Client: The target is a LysR substrate-binding domain-containing protein from Bacillota.

Target sequence: MFQRDKKTGLVLTEVGKEILLLARQMMSIESKIFQIANRENNLLGGTVKIGSFPAASTMILSRAIALFKKKYPFVSIELIEGTSNEVKKWVEDRVVDFGIGISPFNGYEFKLLIQDKMVGITTKKHTSSEIINLKTQQDNLVFCKSGQETAISQTLKDYKIYFDKSFIVQNAETVISMVQNHVGMGVISEFVLSSIPHNLKICEIDPLIEMEIGLIAHSFDELTPVATEFVNVIKNYQFE

Starting nanobody: EVQLVESGGGLVQAGGSLRLSCVASGITLSGNALAWYRQPPGNERDWVATIFSRYKFYADSVKGRFTVSRDNAKNTLYLQMNSLEPEDTATYYCWDQTNNIWGQGTLVTVSS

A model of the two together, with the target as the first chain:
């Protein structure tokens, strides 16, 4: 299951990874059986394990958790935050019951919550048009790693747009700060931006870079009763 | 300075309608996550609705009866309240969630 490596200490073998995935699935099934028995007695309890990225936690889960705890006060909620790629990995490895992530996904079930797009952010004294062409604009560009980089990278590659004058930072707050200090123009998810205070001008960008934010799981039908109820709370938000 | 000011509250009969307005000054609402909360007399402040971009979210108790919207040109958030019930009696607050700024509230009283 583990193998000694003189440089890295203990590492999982490929057999160890397979056994760990199966062990986590067994634990999930055990929890499901227990919850089904408790549901018959009208005593819904247990734990929901959720993977999320910070903006989704702020904009979606904070309200959903409040509503869910009011309805199901004996259920424990465990929230693990990271990038969208980390959330995908946690779902794949069954570390969490389900997650909220940013498209694309491969080989897992996905339920759309929000259609998102990248926008430009600038200081308010820029008087430019409502649309900024990424290929021809002359400012430094500031990007965030926090789960949008796959959509950005694919679109830039498809449109053959190359930047020698870019900054790639870890946090969306850093993007905002660098733009506020006139380092350059930020390119950031509209959804992420809505979760962070700023006073910057928001501009459309060309090419349009779209992505989907949604729920991800191995299978929504395989979720525990508790996790299913939490997913239902999120899905019962009215989307227009 | 930065302010959110609610208006449009008042006394209304059950089954009636009201439209609340929340006008922002000193900040721009465009692109922000905006919400309505209400505080019934003697109770905690409860979430009513949220608007972000083209997406709208509603508490179960108001779904189908209330509609949140905004007018970016007027820098104003709205709450259209239809089919009002006595249980909707509360002080209604607007909230710019992005900037964490609250209005001072407007009272809505629904009589039976």
């Amino acid at each position: 299951m583990f193998q000694r490596d003189k440089k890295t200490g203990l590492v999982l073998t490929e057999v160890g990874k397979e056994i760990l995935l199966l062990a986590r699935q067994m634990m999930s099934i055990e929890s499901k059986i227990f919850q089904i028995a408790n549901r018959e007695n009208n005593l819904l309890g247990g734990t929901v394990k959720i993977g999320s990225f910070p903006a989704a936690s702020t904009m979606i889960l904070s309200r959903a958790i409040a509503l869910f705890k009011k309805k199901y006060p004996f259920v424990s909620i465990e929230l693990i935050e990271g990038t969208s790629n980390e959330v995908k990995k946690w779902v794949e490895d069954r570390v969490v019951d389900f997650g909220i992530g940013i498209s694309p996904f491969n080989g897992y079930e996905f339920k759309l919550l929000i259609q998102d797009k990248m926008v430009g952010i600038t200081t308010k004294k820029h008087t430019s048009s409502e649309i900024i062409n990424l290929k021809t604009q002359q400012d430094n560009l500031v990007f965030c790693k926090s789960g949008q980089e796959t959509a950005i990278s694919q679109t830039l590659k498809d449109y053959k747009i190359y930047f020698d004058k870019s900054f790639i930072v870890q946090n969306a707050e850093t993007v905002i700060s660098m733009v506020q200090n006139h380092v350059g123009m930020g390119v950031i998810s509209e959804f992420v931006l809505s979760s962070i205070p700023h006073n910057l001008k928001i501009c459309e960008i060309d090419p349009l870079i779209e992505m989907e934010i949604g729920l991800i799981a191995h299978s929504f039908d395989e979720l525990t009763p508790v996790a299913t109820e939490f997913v239902n709370v999120i899905k019962n938000y009215q989307f227009e | 300075e930065v302010q959110l000011v609610e208006s449009g509250g008042g006394l209304v009969q059950a089954g009636g309608s009201l439209r609340l307005s929340c006008v922002a000054s000193g900040i721009t609402l465009s692109g922000n996550a905006l919400a309505w909360y209400r505080q019934p007399p003697g109770n905690e402040r409860d979430w009513v609705a949220t608007i972000f971009s083209r997406y709208k979210f509603y508490a179960d108790s108001v779904k189908g009866r209330f509609t949140v919207s905004r007018d970016n040109a007027k820098n104003t958030l709205y709450l259209q309240m239809n089919s009002l019930e006595p249980e909707d009696t509360a002080t209604y607050y607007c909230w710019d969630q992005t900037n964490n700024i609250w209005g001072q509230g407007t009272l809505v009283t629904v009589s039976s």

Consultant: All structures and binding outcomes here are computed rather than measured.

Client: Numbering each chain sequentially, what do the binder swaps Tyr55Leu and Asn99Leu do?

Consultant: Predicted affinity is lower. Tyr55, in CDR2, rests against target Ile114 and Gln115 and hydrogen-bonds to the latter's backbone, while Asn99, in CDR3, only grazes the target. Leucine lacks tyrosine's ring and hydroxyl, which may matter, but the mutant cannot be placed reliably.

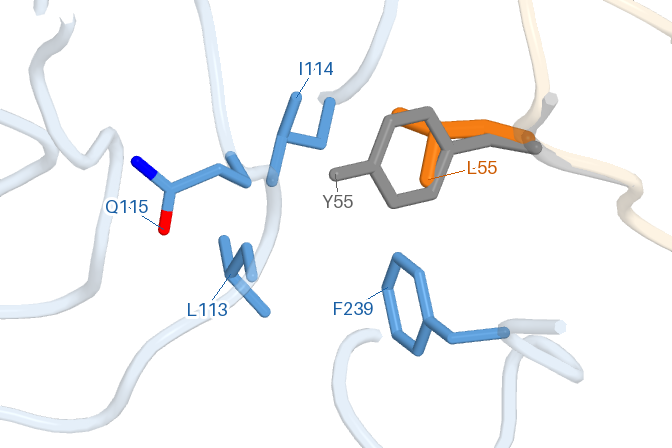
Tyr55Leu near target Ile114 and Gln115, with the old side chain gray, the new orange and target residues blue. Throughout, dashed lines are the polar contacts of just the one model drawn; a bond that most other predictions lack is treated as absent in the text.

Client: What about Tyr55Phe with Asn99Ser?

Consultant: This mutant underperforms the start in silico. Position 55 keeps its ring without the hydroxyl, and position 99 stays polar. With no dependable structure, either swap could be responsible.

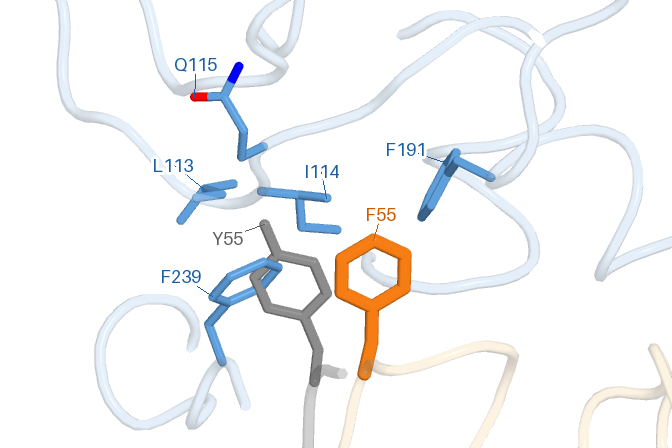
Tyr55Phe beside target Ile114, Gln115 and Phe191.

Client: And Tyr55Leu with Asn99Trp?

Consultant: That is expected to reduce affinity, so the start remains the incumbent. It removes the ring at 55 and adds bulk near target Pro197 and His198, though the resulting contacts are uncertain.

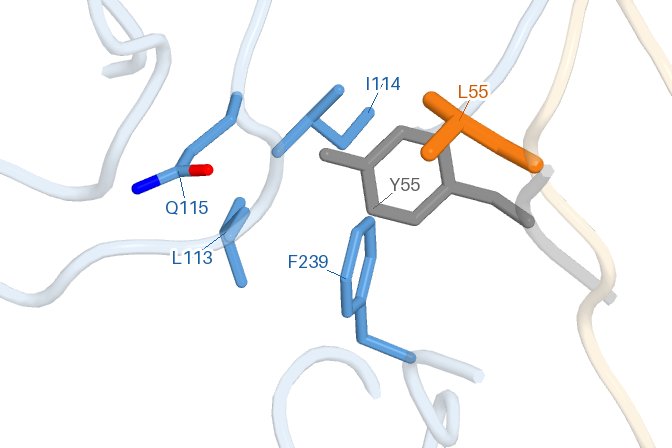
Tyr55Leu with target Ile114, Gln115 and Phe239.

Client: How do Gly31Pro and Ala33Asn fare in CDR1?

Consultant: They underperform in silico, with no clear binding position. Binder Ala33 touches target Met59, a greasy neighbour that may suit asparagine poorly. Proline could also strain the loop where Gly31 brushes target Ser194.

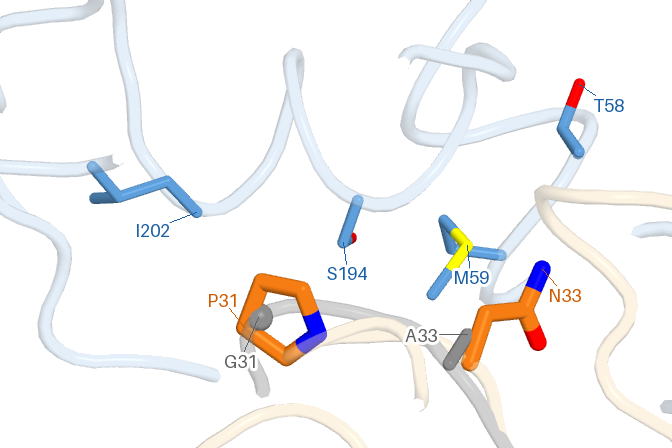
Gly31Pro and Ala33Asn near target Met59, Ser194 and Ile202.

Client: What happens with Phe52Trp and Tyr55Phe?

Consultant: Predicted affinity is much higher, making this the incumbent. Binder Phe52 lies against target Met59, Glu190, Phe191 and Ser194, whereas Trp52 meets target Thr58, Met59 and Ser195. Binder Phe55 gives up the bond to target Gln115, keeps Ile114 and takes over Phe52's former partners. Losing the hydroxyl plausibly lets the ring settle into this partly hydrophobic patch, though the swaps share the credit. Binder Glu44 also gains a salt bridge to target Lys70.

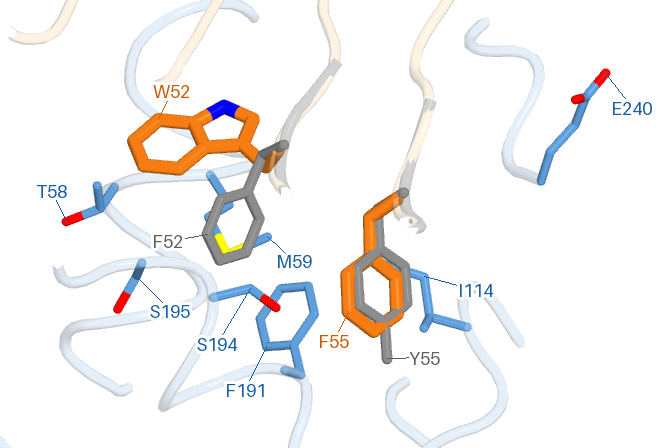
Phe52Trp and Tyr55Phe among target Met59, Ile114, Phe191 and Ser195.

Client: From there, what of Ser53Phe and Phe55Ile?

Consultant: They are expected to reduce affinity sharply, and no trustworthy arrangement emerges. Isoleucine may not reproduce the ring's broad packing, and phenylalanine may crowd the spot where binder Ser53 skims target Ser194.

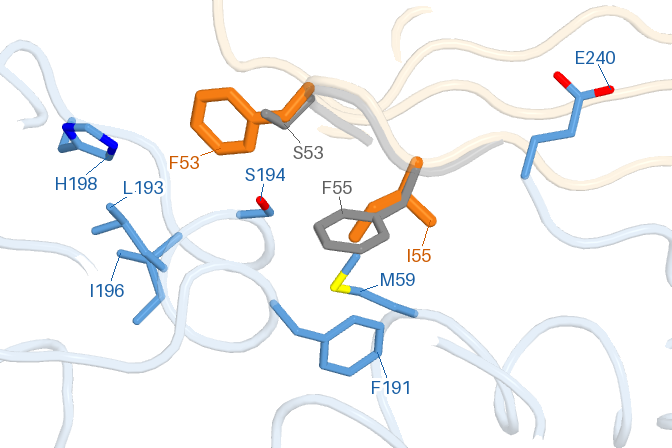
Ser53Phe and Phe55Ile near target Met59, Phe191 and Ser194.

Client: And Arg54Tyr with Lys56Asn?

Consultant: Predicted affinity is far lower. Binder Arg54 forms a salt bridge with target Glu190 and bonds to the target's Gln115 backbone, while Lys56 pairs backbones with target Glu240. Removing positive charges beside these acids could be costly, but the mutant's placement is unresolved.

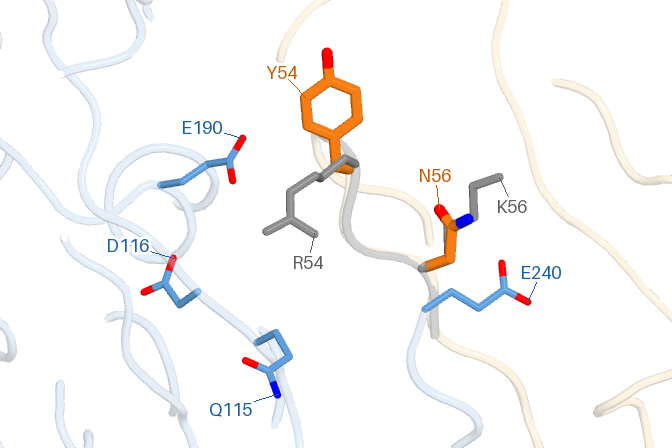
Arg54Tyr and Lys56Asn with target Gln115, Glu190 and Glu240.

Client: What about Phe55Tyr with Tyr58His?

Consultant: This mutant underperforms heavily in silico, and the binder shifts. Tyr55 regains its bond to target Gln115 but leaves the patch around target Phe191, suggesting that the hydroxyl steers the ring away. Binder Tyr58 pairs backbones with target Gln238 and leans on Glu240, whereas His58 holds no lasting contact.

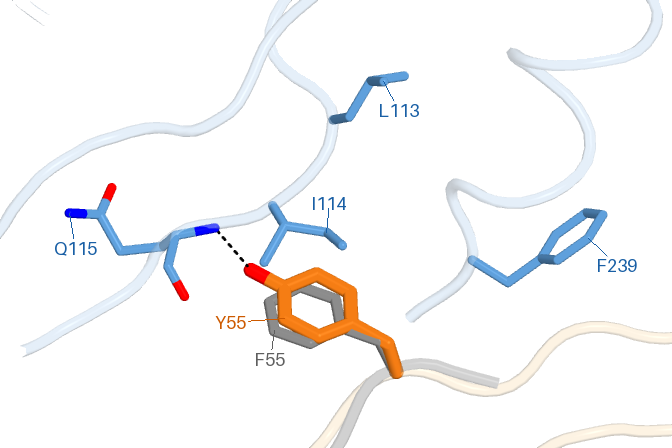
Phe55Tyr beside target Ile114 and Gln115.

Client: Suppose the swaps are Trp52Phe, Phe57Leu and Asn100Ser?

Consultant: Much lower affinity is predicted. Binder Phe57 reaches target Met59, Ile60, Ile114 and Phe239, while Leu57 meets target Tyr237 and Phe239. Position 52 keeps target Met59, but Phe55 loses it, so thinner packing may contribute. Position 100 has no steady partner either way.

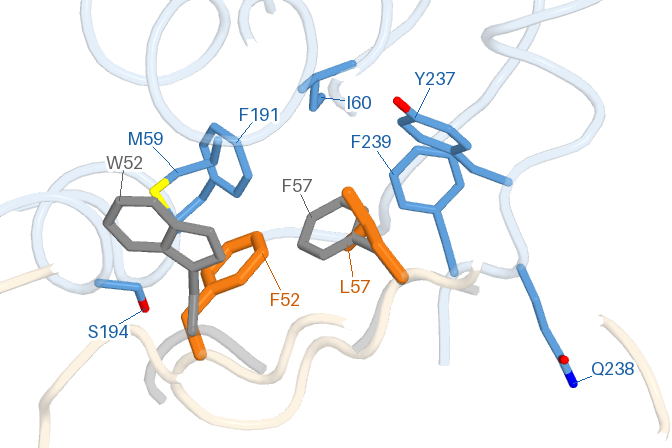
Trp52Phe and Phe57Leu near target Met59, Phe191, Tyr237 and Phe239.

Client: How about Ser53Pro, Arg54Met and Tyr58Arg?

Consultant: Together they are expected to reduce affinity greatly. Methionine cannot form a salt bridge to target Glu190, proline restricts the loop, and arginine replaces a ring lying on target Gln238. These remain guesses without a reliable model of the complex.

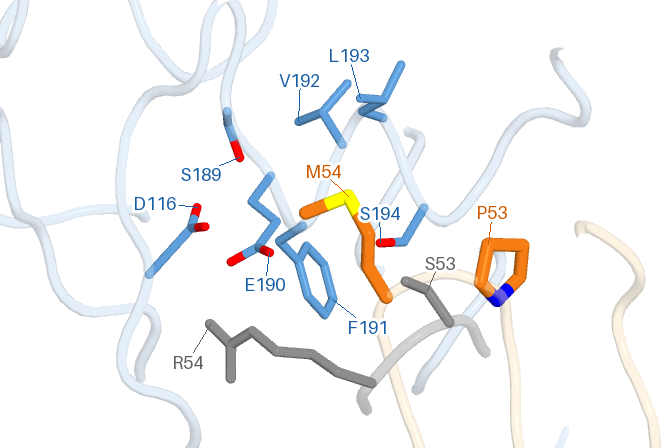
Ser53Pro and Arg54Met around target Glu190 and Ser194.

Client: And Phe55Val with Trp95Phe?

Consultant: The pair underperforms by a wide margin in silico, with no settled binding mode. Binder Trp95 has no persistent target contact, so suspicion falls on valine being too small for Phe55's patch, although an effect within the nanobody is possible.

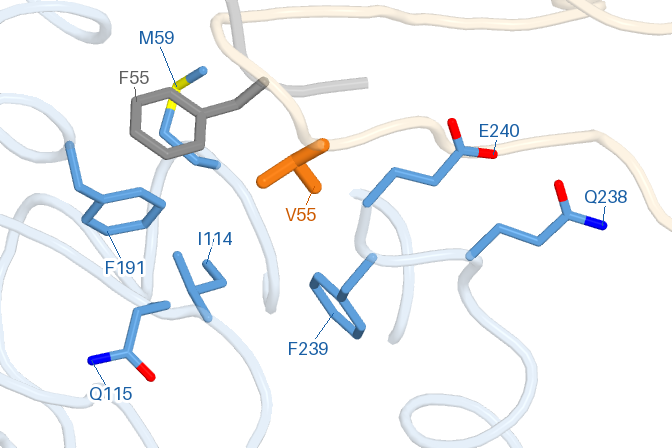
Phe55Val facing target Met59, Ile114 and Phe191.

Client: What do Lys56Tyr and Tyr58Val give?

Consultant: Predicted affinity is about unchanged, and the incumbent stays. Binder Tyr56 still touches target Glu240, and Val58 still touches target Gln238, though both backbone hydrogen bonds go. This stretch seems to tolerate other side chains when packing survives.

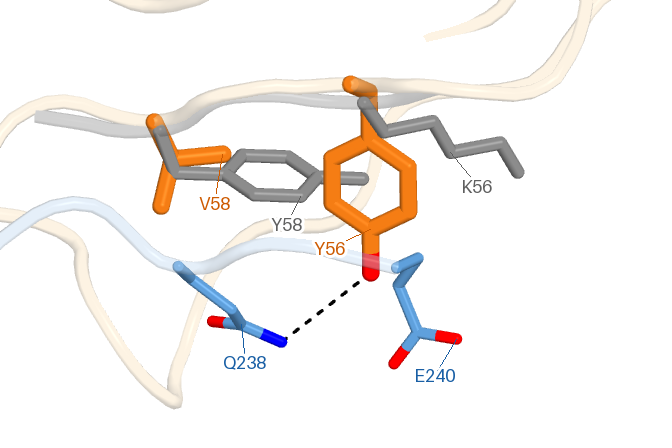
Lys56Tyr and Tyr58Val alongside target Gln238 and Glu240.

Client: What about Trp52Arg and Tyr58Phe?

Consultant: They are expected to reduce affinity. Binder Arg52 leaves target Thr58 but adds hydrogen bonds to the target backbone at Ser194 and Ser195. Phe58 keeps its packing without the backbone bond, and binder Phe57 loses target Ile60 and Ile114. The new polar contacts apparently fail to compensate.

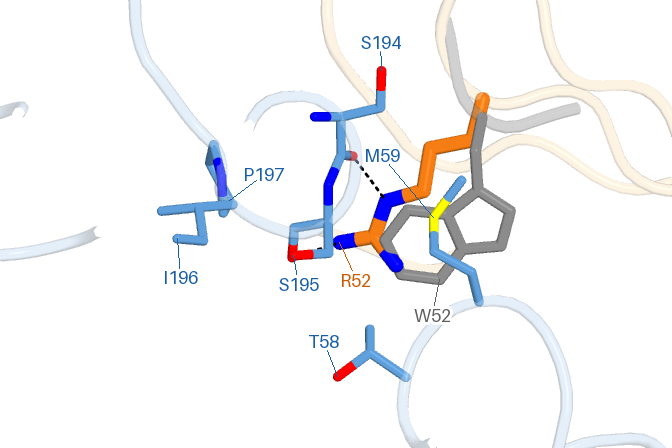
Trp52Arg near target Met59, Ser194 and Ser195.

Client: And Trp52Phe with Ser53Gly?

Consultant: This mutant outperforms the incumbent in silico and replaces it. Binder Phe52 trades target Thr58 for Phe191 and Ser194, Ala33 regains target Met59, and Phe57 gains target Phe191, although Phe55 loses target Met59 and the Glu44 salt bridge goes. Gly53, like serine, only grazes target Ser194, so any benefit from it may lie in loop flexibility.

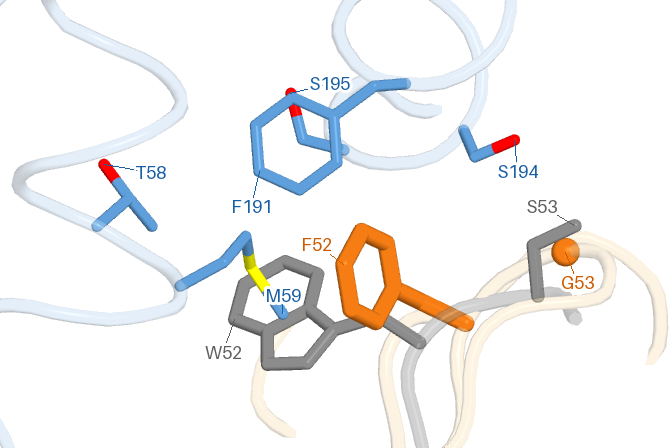
Trp52Phe and Ser53Gly with target Met59, Phe191 and Ser194.

Client: On that background, what of Thr50Ala, Phe57Ile and Trp95Tyr?

Consultant: They are expected to enhance affinity, and all three are kept. Binder Ala50 loses threonine's hydrogen bond to target Arg63, and Tyr95 loses a faint contact with it. Ile57 retains target Phe239 and gains Tyr237, leaving the ring's other hydrophobic partners. These contacts, mostly losses, do not explain the gain.

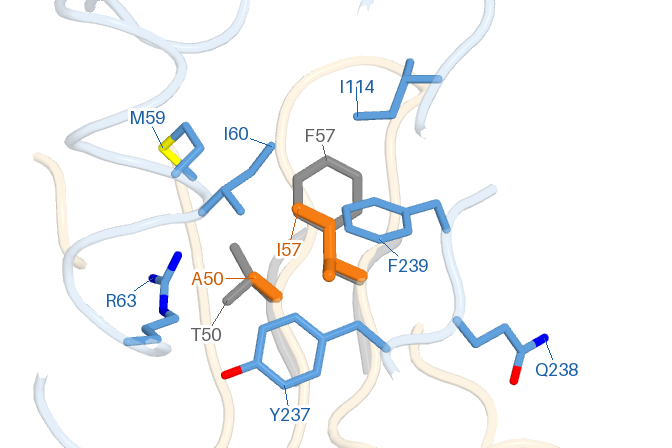
Thr50Ala and Phe57Ile near target Arg63, Tyr237 and Phe239.

Client: Which design is best overall?

Consultant: The one carrying Thr50Ala, Ser53Gly, Tyr55Phe, Phe57Ile and Trp95Tyr. Its predicted affinity is far higher than the start's, and its interface is modelled with confidence.

Final sequence: EVQLVESGGGLVQAGGSLRLSCVASGITLSGNALAWYRQPPGNERDWVAAIFGRFKIYADSVKGRFTVSRDNAKNTLYLQMNSLEPEDTATYYCYDQTNNIWGQGTLVTVSS

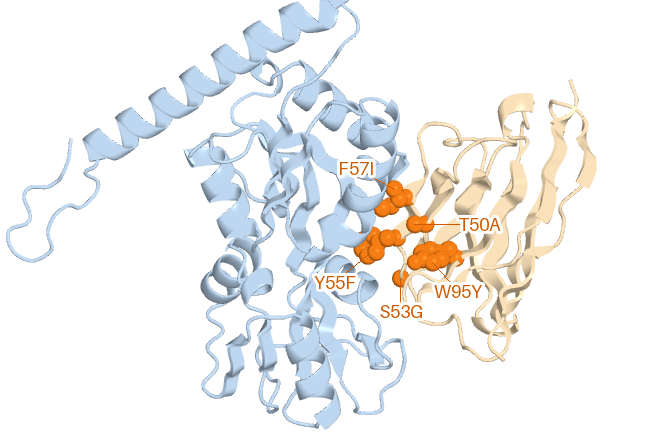
The whole final complex, with the target pale blue, the binder pale orange and side chains differing from the start as orange spheres.

Client: So what does this target want from a binder?

Consultant: The predictions favor an interface led by CDR2, though no swap is ever seen alone. They favor aromatic rings at binder positions 52 and 55, best here as two phenylalanines covering target Met59, Ile114, Phe191 and Ser194. Between them, they favor a small residue at 53 and arginine at 54, opposite target Glu190.

Binder positions 56 to 58 run along target Tyr237 to Glu240. Positions 56 and 58 allow some variety if contact persists. Position 57 suits a hydrophobic side chain, but context matters: isoleucine appears in a gain and leucine in a large loss, with the same partners.

The predictions argue against aliphatic residues at 55, restoring tyrosine there, arginine at 52, bulk or proline at 53, and giving up Arg54. Extra hydrogen bonds appear to be a poor trade for the central aromatic packing.